Scientist: The target is an Hpt domain-containing protein from unclassified Massilia: MSAPDLQGKVDLMAKLFRGRLPVRFEKMNEALAACQAGAADPQAGLTELHRLLHSLAGAAGTFGLDGLGQQAKEIEHQVAALLANGQHSDADLARIGQALHTLQSKN

The starting nanobody, numbered sequentially along its chain, is: QVQLQESGGGLVQAGGSLRLSCAASGSTIRNKVIGWYRQAPGKQRELVAVIEGTFTVYADSVKGRFTISRDNAKNTVYLQMDSLRPEDTAVYYCNAKLYLDSPPDYWGQGTQVTVSS

The predicted pose of the binder on its target:
Amino acid sequence: MSAPDLQGKVDLMAKLFRGRLPVRFEKMNEALAACQAGAADPQAGLTELHRLLHSLAGAAGTFGLDGLGQQAKEIEHQVAALLANGQHSDADLARIGQALHTLQSKN
Amino acid sequence: QVQLQESGGGLVQAGGSLRLSCAASGSTIRNKVIGWYRQAPGKQRELVAVIEGTFTVYADSVKGRFTISRDNAKNTVYLQMDSLRPEDTAVYYCNAKLYLDSPPDYWGQGTQVTVSS
């Protein structure tokens, strides 16, 4: 059992983390939009989306939101695979977009 | 590297008010998580208030009595403490994190608050 002061800190930081989730999701949606057809640099959009998902997975784990963290990590791996391929299709982006939407609706 | 300096502590009667300041230098606090902690003699340090952007969170023991705020132009975070009680007696520290999940924390040296009955 954690000491009461340590548990209180974790609870407060988790509340802060949850309150900021909409800001994180907004930035992910912006990064995904930057990957779409006609964008100036779709690979930069994917790189930013990967960074945001990696950060979300780490932070969620730190604050005891393991479900959110695992879901973010799964999407991160899908984006990393597209980056490793050096190319992506509209179908790939639709799949990532649906996964992000599902992540956001559950949180 | 962020350097933090607390000020505004002192001796105050129960029911009184104090405003603590945490002046930052070396980097802006605009995008940082800033928290106020306190440590009473013989107790562990506890988080009492935290701010990031427009979001604030308070420990139950101070909710409604303490207000955390910041002035980005002055690179300073404040803790307004109203309706002070003897149990609020502690050394108060400010803390800055660059990111919510960032390992490096930056701490000030603390300022003593003593609330007499």

Colleague: All the structures and binding effects we discuss are computed predictions, not measurements.

Scientist: Does F55V in the binder's CDR2 improve binding, or is it a liability?

Colleague: It's predicted to be a severe liability. F55 lies against target L16, G19 and R20, whereas the mutant has no reliable placement on the target. Valine may cover too little of that helical surface, at least in this sequence background. The starting design remains the incumbent.

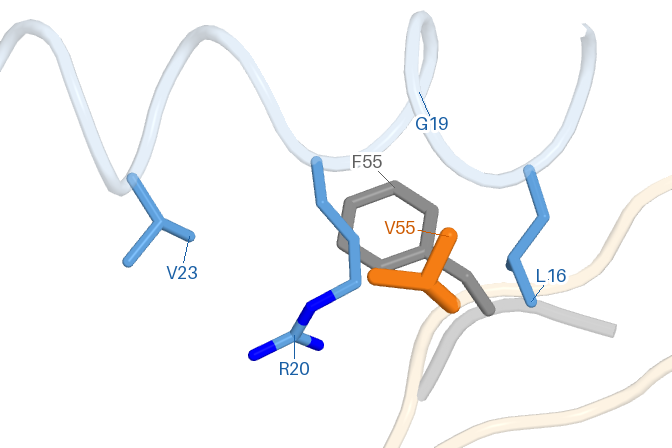
F55V beside target L16, G19, R20 and V23, with the old side chain gray, the new one orange and target residues blue. These views use one predicted model apiece and draw its polar contacts as dashes; only those that persist from model to model count as bonds in the text.

Scientist: What happens to binding with T54D, next door?

Colleague: It likely goes up. T54 has no consistent contact with the target, while D54 just reaches target R20. A negative charge near that arginine plausibly adds attraction even without a salt bridge. The T54D mutant becomes the incumbent.

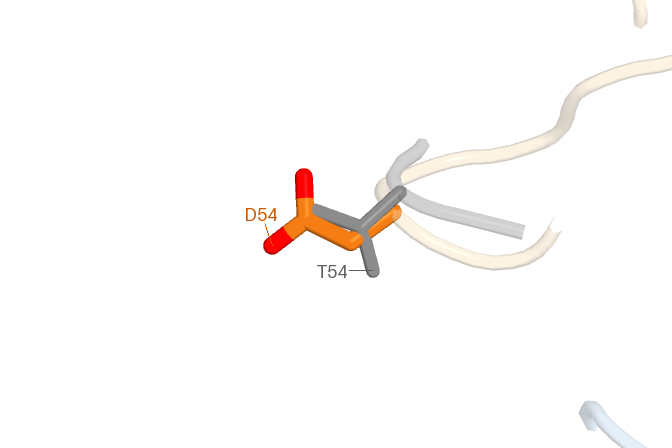
T54D, with no target residue near enough to be drawn.

Scientist: Is binding diminished in the F55H+Y58A+D101P mutant?

Colleague: Yes, the prediction is a steep drop. H55 keeps the phenylalanine's partners, and position 58 only grazes target L12 either way. In CDR3, D101 hydrogen-bonds to the backbone of target A59 and rests against A59, T62 and F63; proline loses that bond and merely brushes G58, A59 and T62. Binder L100 also loses target F17. That makes D101P a suspect, though the substitutions aren't separated here.

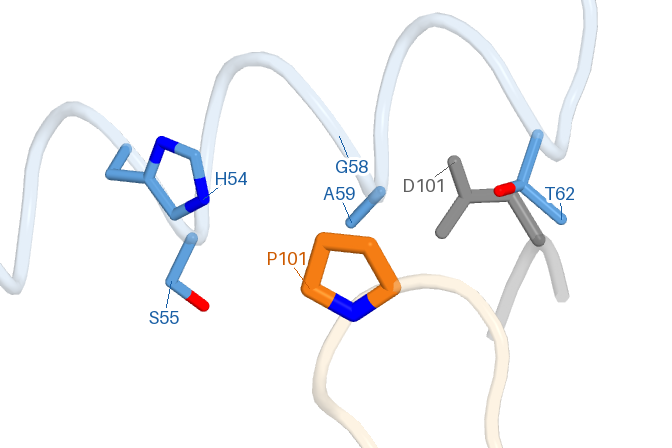
D101P near target H54, S55, G58, A59 and T62, with the old binder laid onto the new pose.

Scientist: Does V50Y in CDR2 help binding or hurt it?

Colleague: It's expected to hurt badly. V50 makes a hydrophobic contact with target L16, and with tyrosine no convincing complex emerges. The large ring probably doesn't fit the space that valine occupies.

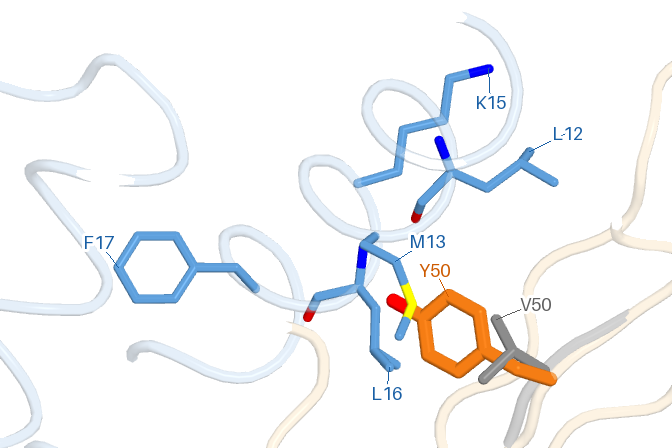
V50Y laid onto the earlier design's pose, beside target L12, M13, K15, L16 and F17.

Scientist: What does G53K, also in CDR2, do to binding?

Colleague: It likely weakens it. G53 hardly reaches target R20, while lysine lies against it, and binder Q44 loses its contact with target D5. The added contact brings positive charges together, which may cost more than it gains. Losing glycine's backbone freedom could also matter.

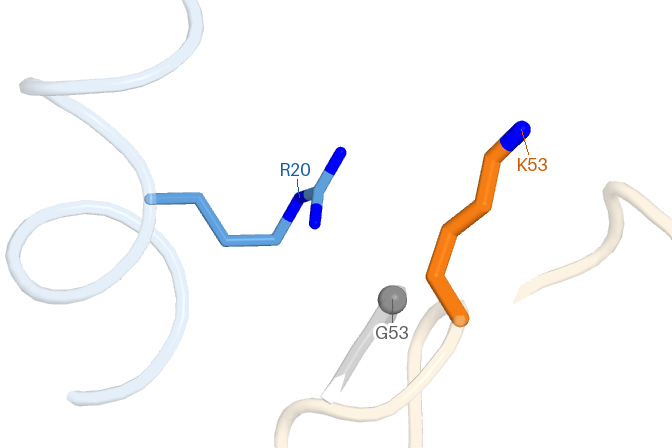
G53K beside target R20.

Scientist: Is binding diminished with F55Y?

Colleague: No, it's predicted to be essentially undiminished. Tyrosine covers target L16, G19 and R20 just as phenylalanine does, so the extra hydroxyl seems tolerated but adds no evident benefit. The incumbent keeps F55.

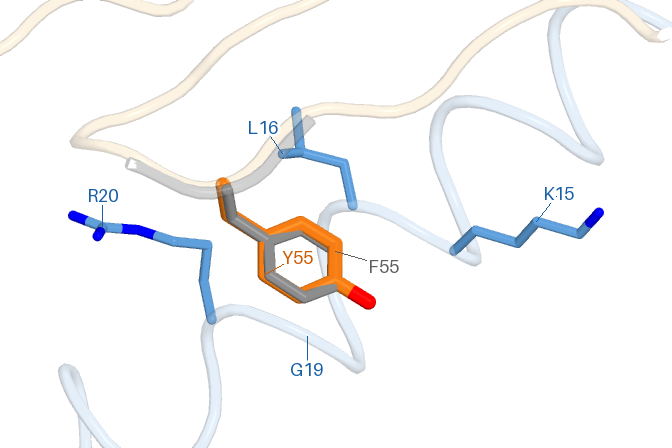
F55Y beside target K15, L16, G19 and R20.

Scientist: Is L100V in CDR3 an improvement or a liability?

Colleague: Neither; its computed effect is about neutral. Both side chains meet the target's hydrophobic patch of M13, L16, F17 and F63. The shorter valine apparently suffices to reach it, but L100 stays in the incumbent.

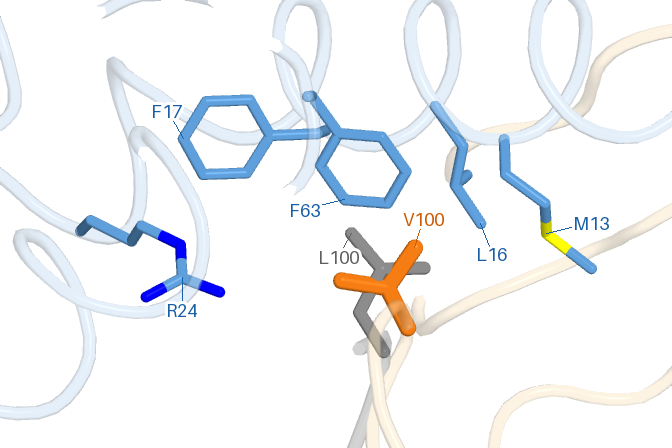
L100V beside target M13, L16, F17, R24 and F63.

Scientist: What happens to binding in the T28S+F55V+L98P mutant?

Colleague: It likely stays put, and the incumbent stands. Positions 28 in CDR1 and 98 in CDR3 have no lasting target contact before or after. V55 now holds target L16, G19 and R20, although F55V alone fares so poorly in the starting design. Its tolerance seems to depend on context, which here differs by D54, S28 and P98.

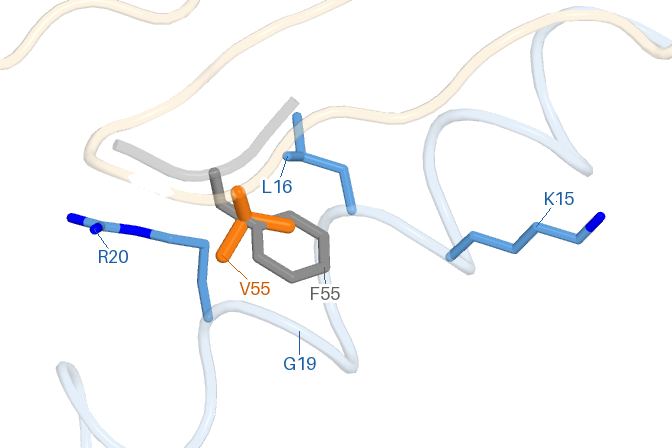
F55V within the combined mutant, beside target K15, L16, G19 and R20.

Scientist: Does F55G diminish binding?

Colleague: Yes, drastically in the prediction, which finds no dependable bound arrangement. Glycine leaves no side chain to cover target L16, G19 and R20 as F55 does, and it may also make CDR2 too flexible.

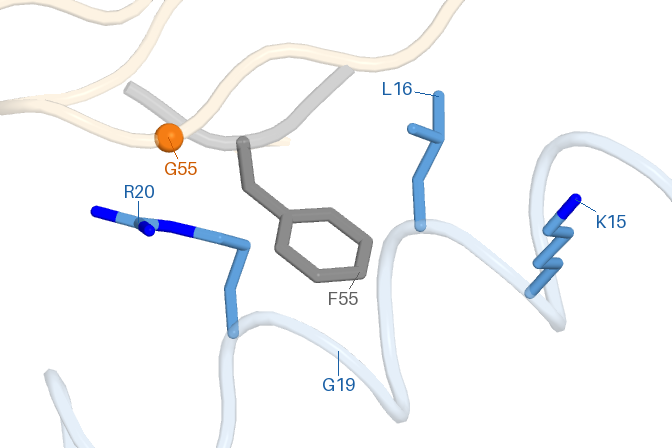
F55G beside target K15, L16, G19 and R20.

Scientist: Does F55V+L98P+L100V improve binding, or is it a liability?

Colleague: It improves predicted binding. V55 and V100 retain their predecessors' target partners, P98 stays out of the interface like L98, and binder V33 in CDR1 gains a contact with target L16. Proline might reshape CDR3 while the smaller side chains let the loops settle closer. No single substitution earns the credit, and L100V alone is neutral. All three join T54D in the new incumbent.

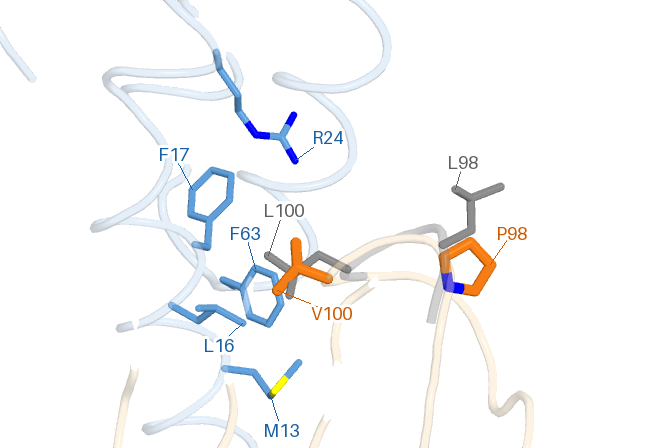
L100V and L98P, with target M13, L16, F17, R24 and F63.

Scientist: Where does binding go with V100F?

Colleague: Likely down. Phenylalanine touches the same target residues as valine, M13, L16, F17 and F63, but binder V33 loses target L16, and binder D101 loses target A59 and T62. The ring may prop the surfaces apart, keeping its own contacts at the expense of others.

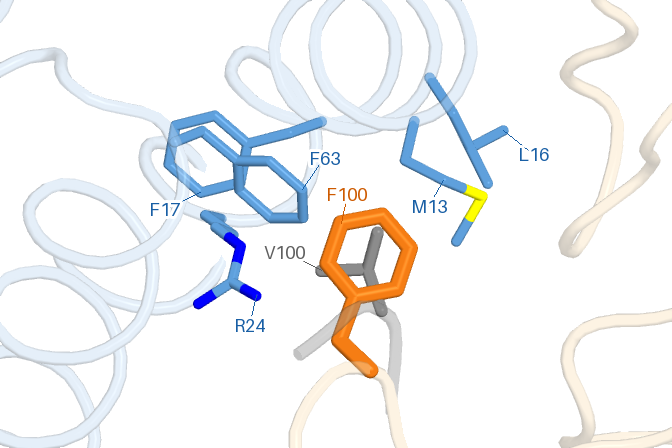
V100F beside target M13, L16, F17, R24 and F63.

Scientist: Is binding diminished in the Y58I mutant?

Colleague: No, it's expected to hold about level. Either side chain at this CDR2 position only skims target L12, so the aromatic ring appears to contribute little. The incumbent retains Y58.

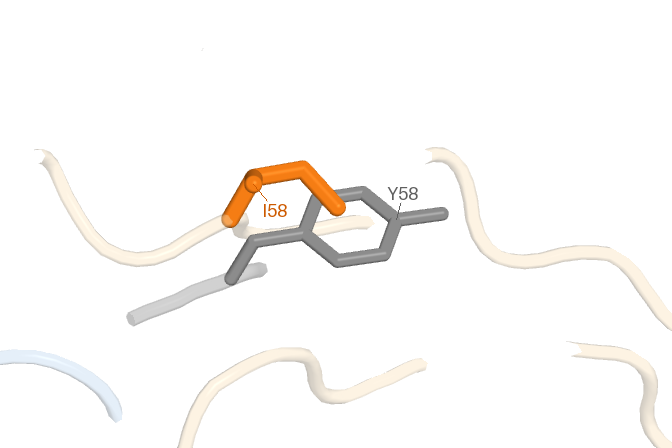
Y58I, with no target residue close enough to show.

Scientist: Does D101Q help binding, or is it a liability?

Colleague: It's a major liability in the prediction. D101 sits against target A59, T62 and F63, while glutamine keeps only T62 and F63. That modest change doesn't fully explain so large a drop. Aspartate's shorter reach or negative charge may suit this site, which would also fit the poor showing of the mutant containing D101P.

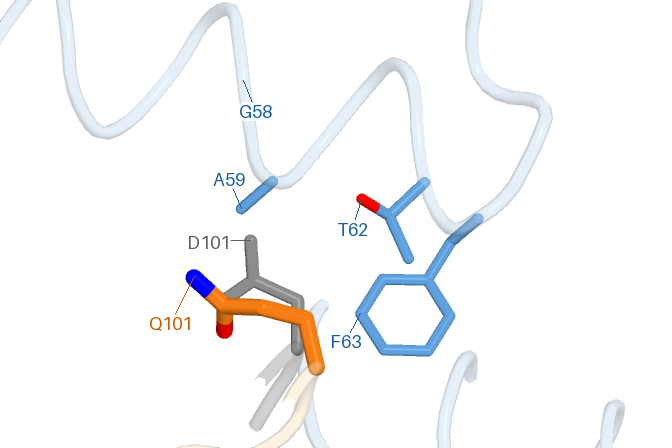
D101Q beside target G58, A59, T62 and F63.

Scientist: What happens to binding with V57M in CDR2?

Colleague: It likely falls a long way. Methionine meets target L12, K15 and L16, as valine does. Binder E52 gains a backbone hydrogen bond to target R20, but binder V33 loses target L16. The contacts alone don't account for the size of the loss; perhaps the longer, more flexible side chain shifts how the binder sits on the helix.

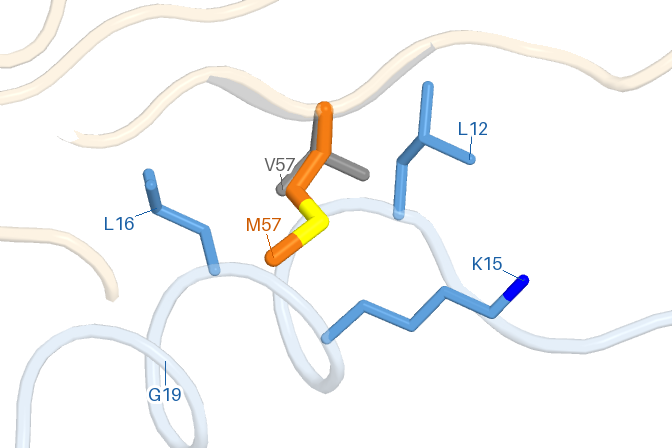
V57M near target L12, K15, L16 and G19, with the old binder laid onto the new pose.

Scientist: Is binding diminished when V50Y goes into the present incumbent?

Colleague: Yes, the predicted loss is again large. V50 now nestles against target M13 as well as L16, and tyrosine once more leaves no trustworthy complex. The same result in both backgrounds supports the idea that space here is tight.

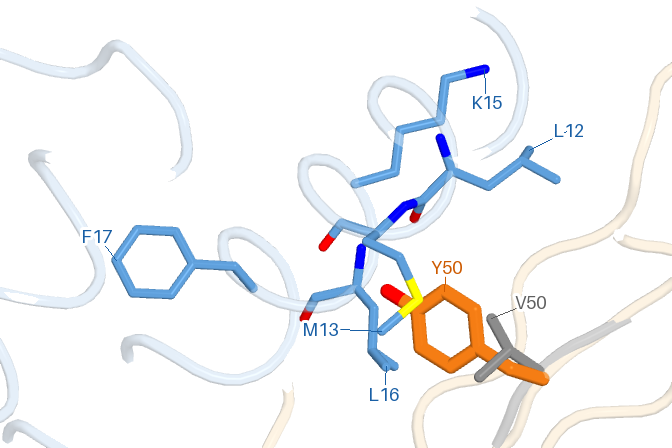
V50Y superimposed on the earlier design's pose, with target L12, M13, K15, L16 and F17.

Scientist: Does P104V in CDR3 improve binding or impair it?

Colleague: It's predicted to improve it, and the mutant becomes the incumbent. Neither proline nor valine makes a stable target contact, but the binder's framework gains some: Q39 hydrogen-bonds to target S2, and R45 lies against target M1 and forms a backbone-to-backbone hydrogen bond with target D5. Binder V100 gives up target M13. The effect looks indirect, with the removal of proline perhaps relaxing CDR3 so that the framework can engage the target's N-terminal loop.

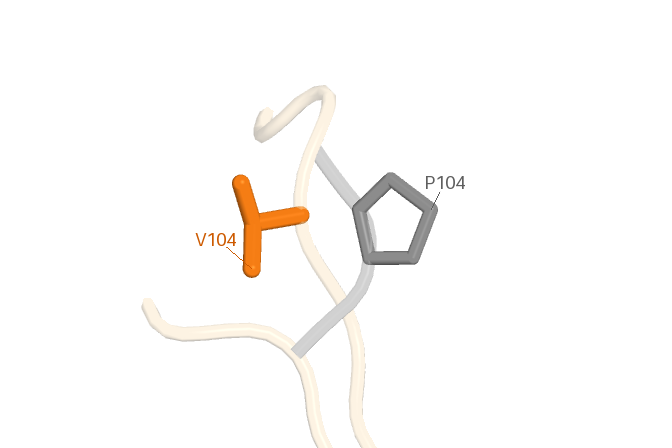
P104V, with no target residue near enough to appear.

Scientist: Which design is best overall?

Colleague: The one carrying T54D+F55V+L98P+L100V+P104V, which has a confidently modelled interface and is predicted to bind far better than the start: QVQLQESGGGLVQAGGSLRLSCAASGSTIRNKVIGWYRQAPGKQRELVAVIEGDVTVYADSVKGRFTISRDNAKNTVYLQMDSLRPEDTAVYYCNAKPYVDSPVDYWGQGTQVTVSS

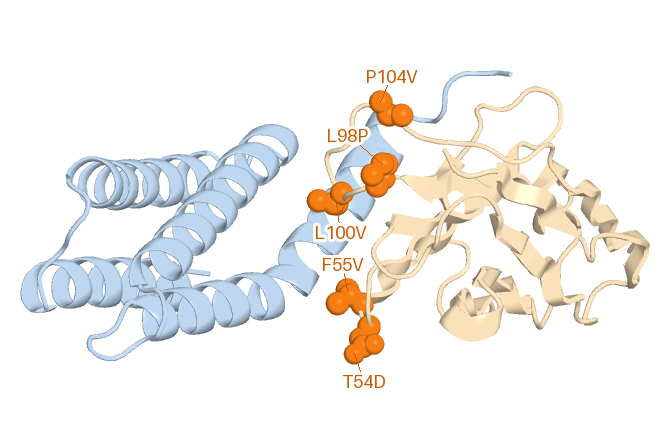
The whole final complex, with the target pale blue, the binder pale orange and side chains that differ from the start as orange spheres.

Scientist: So what does this target want from a binder?

Colleague: The predictions favor compact hydrophobic side chains against its helices. Binder V33, V50, V55 and V57 gather around target L16, binder L47 covers target K9, L12 and M13, and binder V100 meets target F17 and F63. Position 100 accepts leucine or valine. Position 55 accepts phenylalanine or tyrosine, with valine tolerated only in the mutants that also carry D54 and P98.

Around that core, they favor acidic residues in specific places: binder E52 in a salt bridge with target R20, D54 nearby, and D101 against target A59, T62 and F63. They also favor valine over proline at binder position 104, a choice that goes with framework Q39, R45, Y93 and W107 holding the target's N-terminal loop.

On the binder, they argue against tyrosine at 50, lysine at 53, glycine at 55, methionine at 57, phenylalanine at 100, and glutamine or possibly proline at 101. A side chain that reaches the same target residues can still weaken predicted binding, so the favored choices also leave room for neighboring contacts.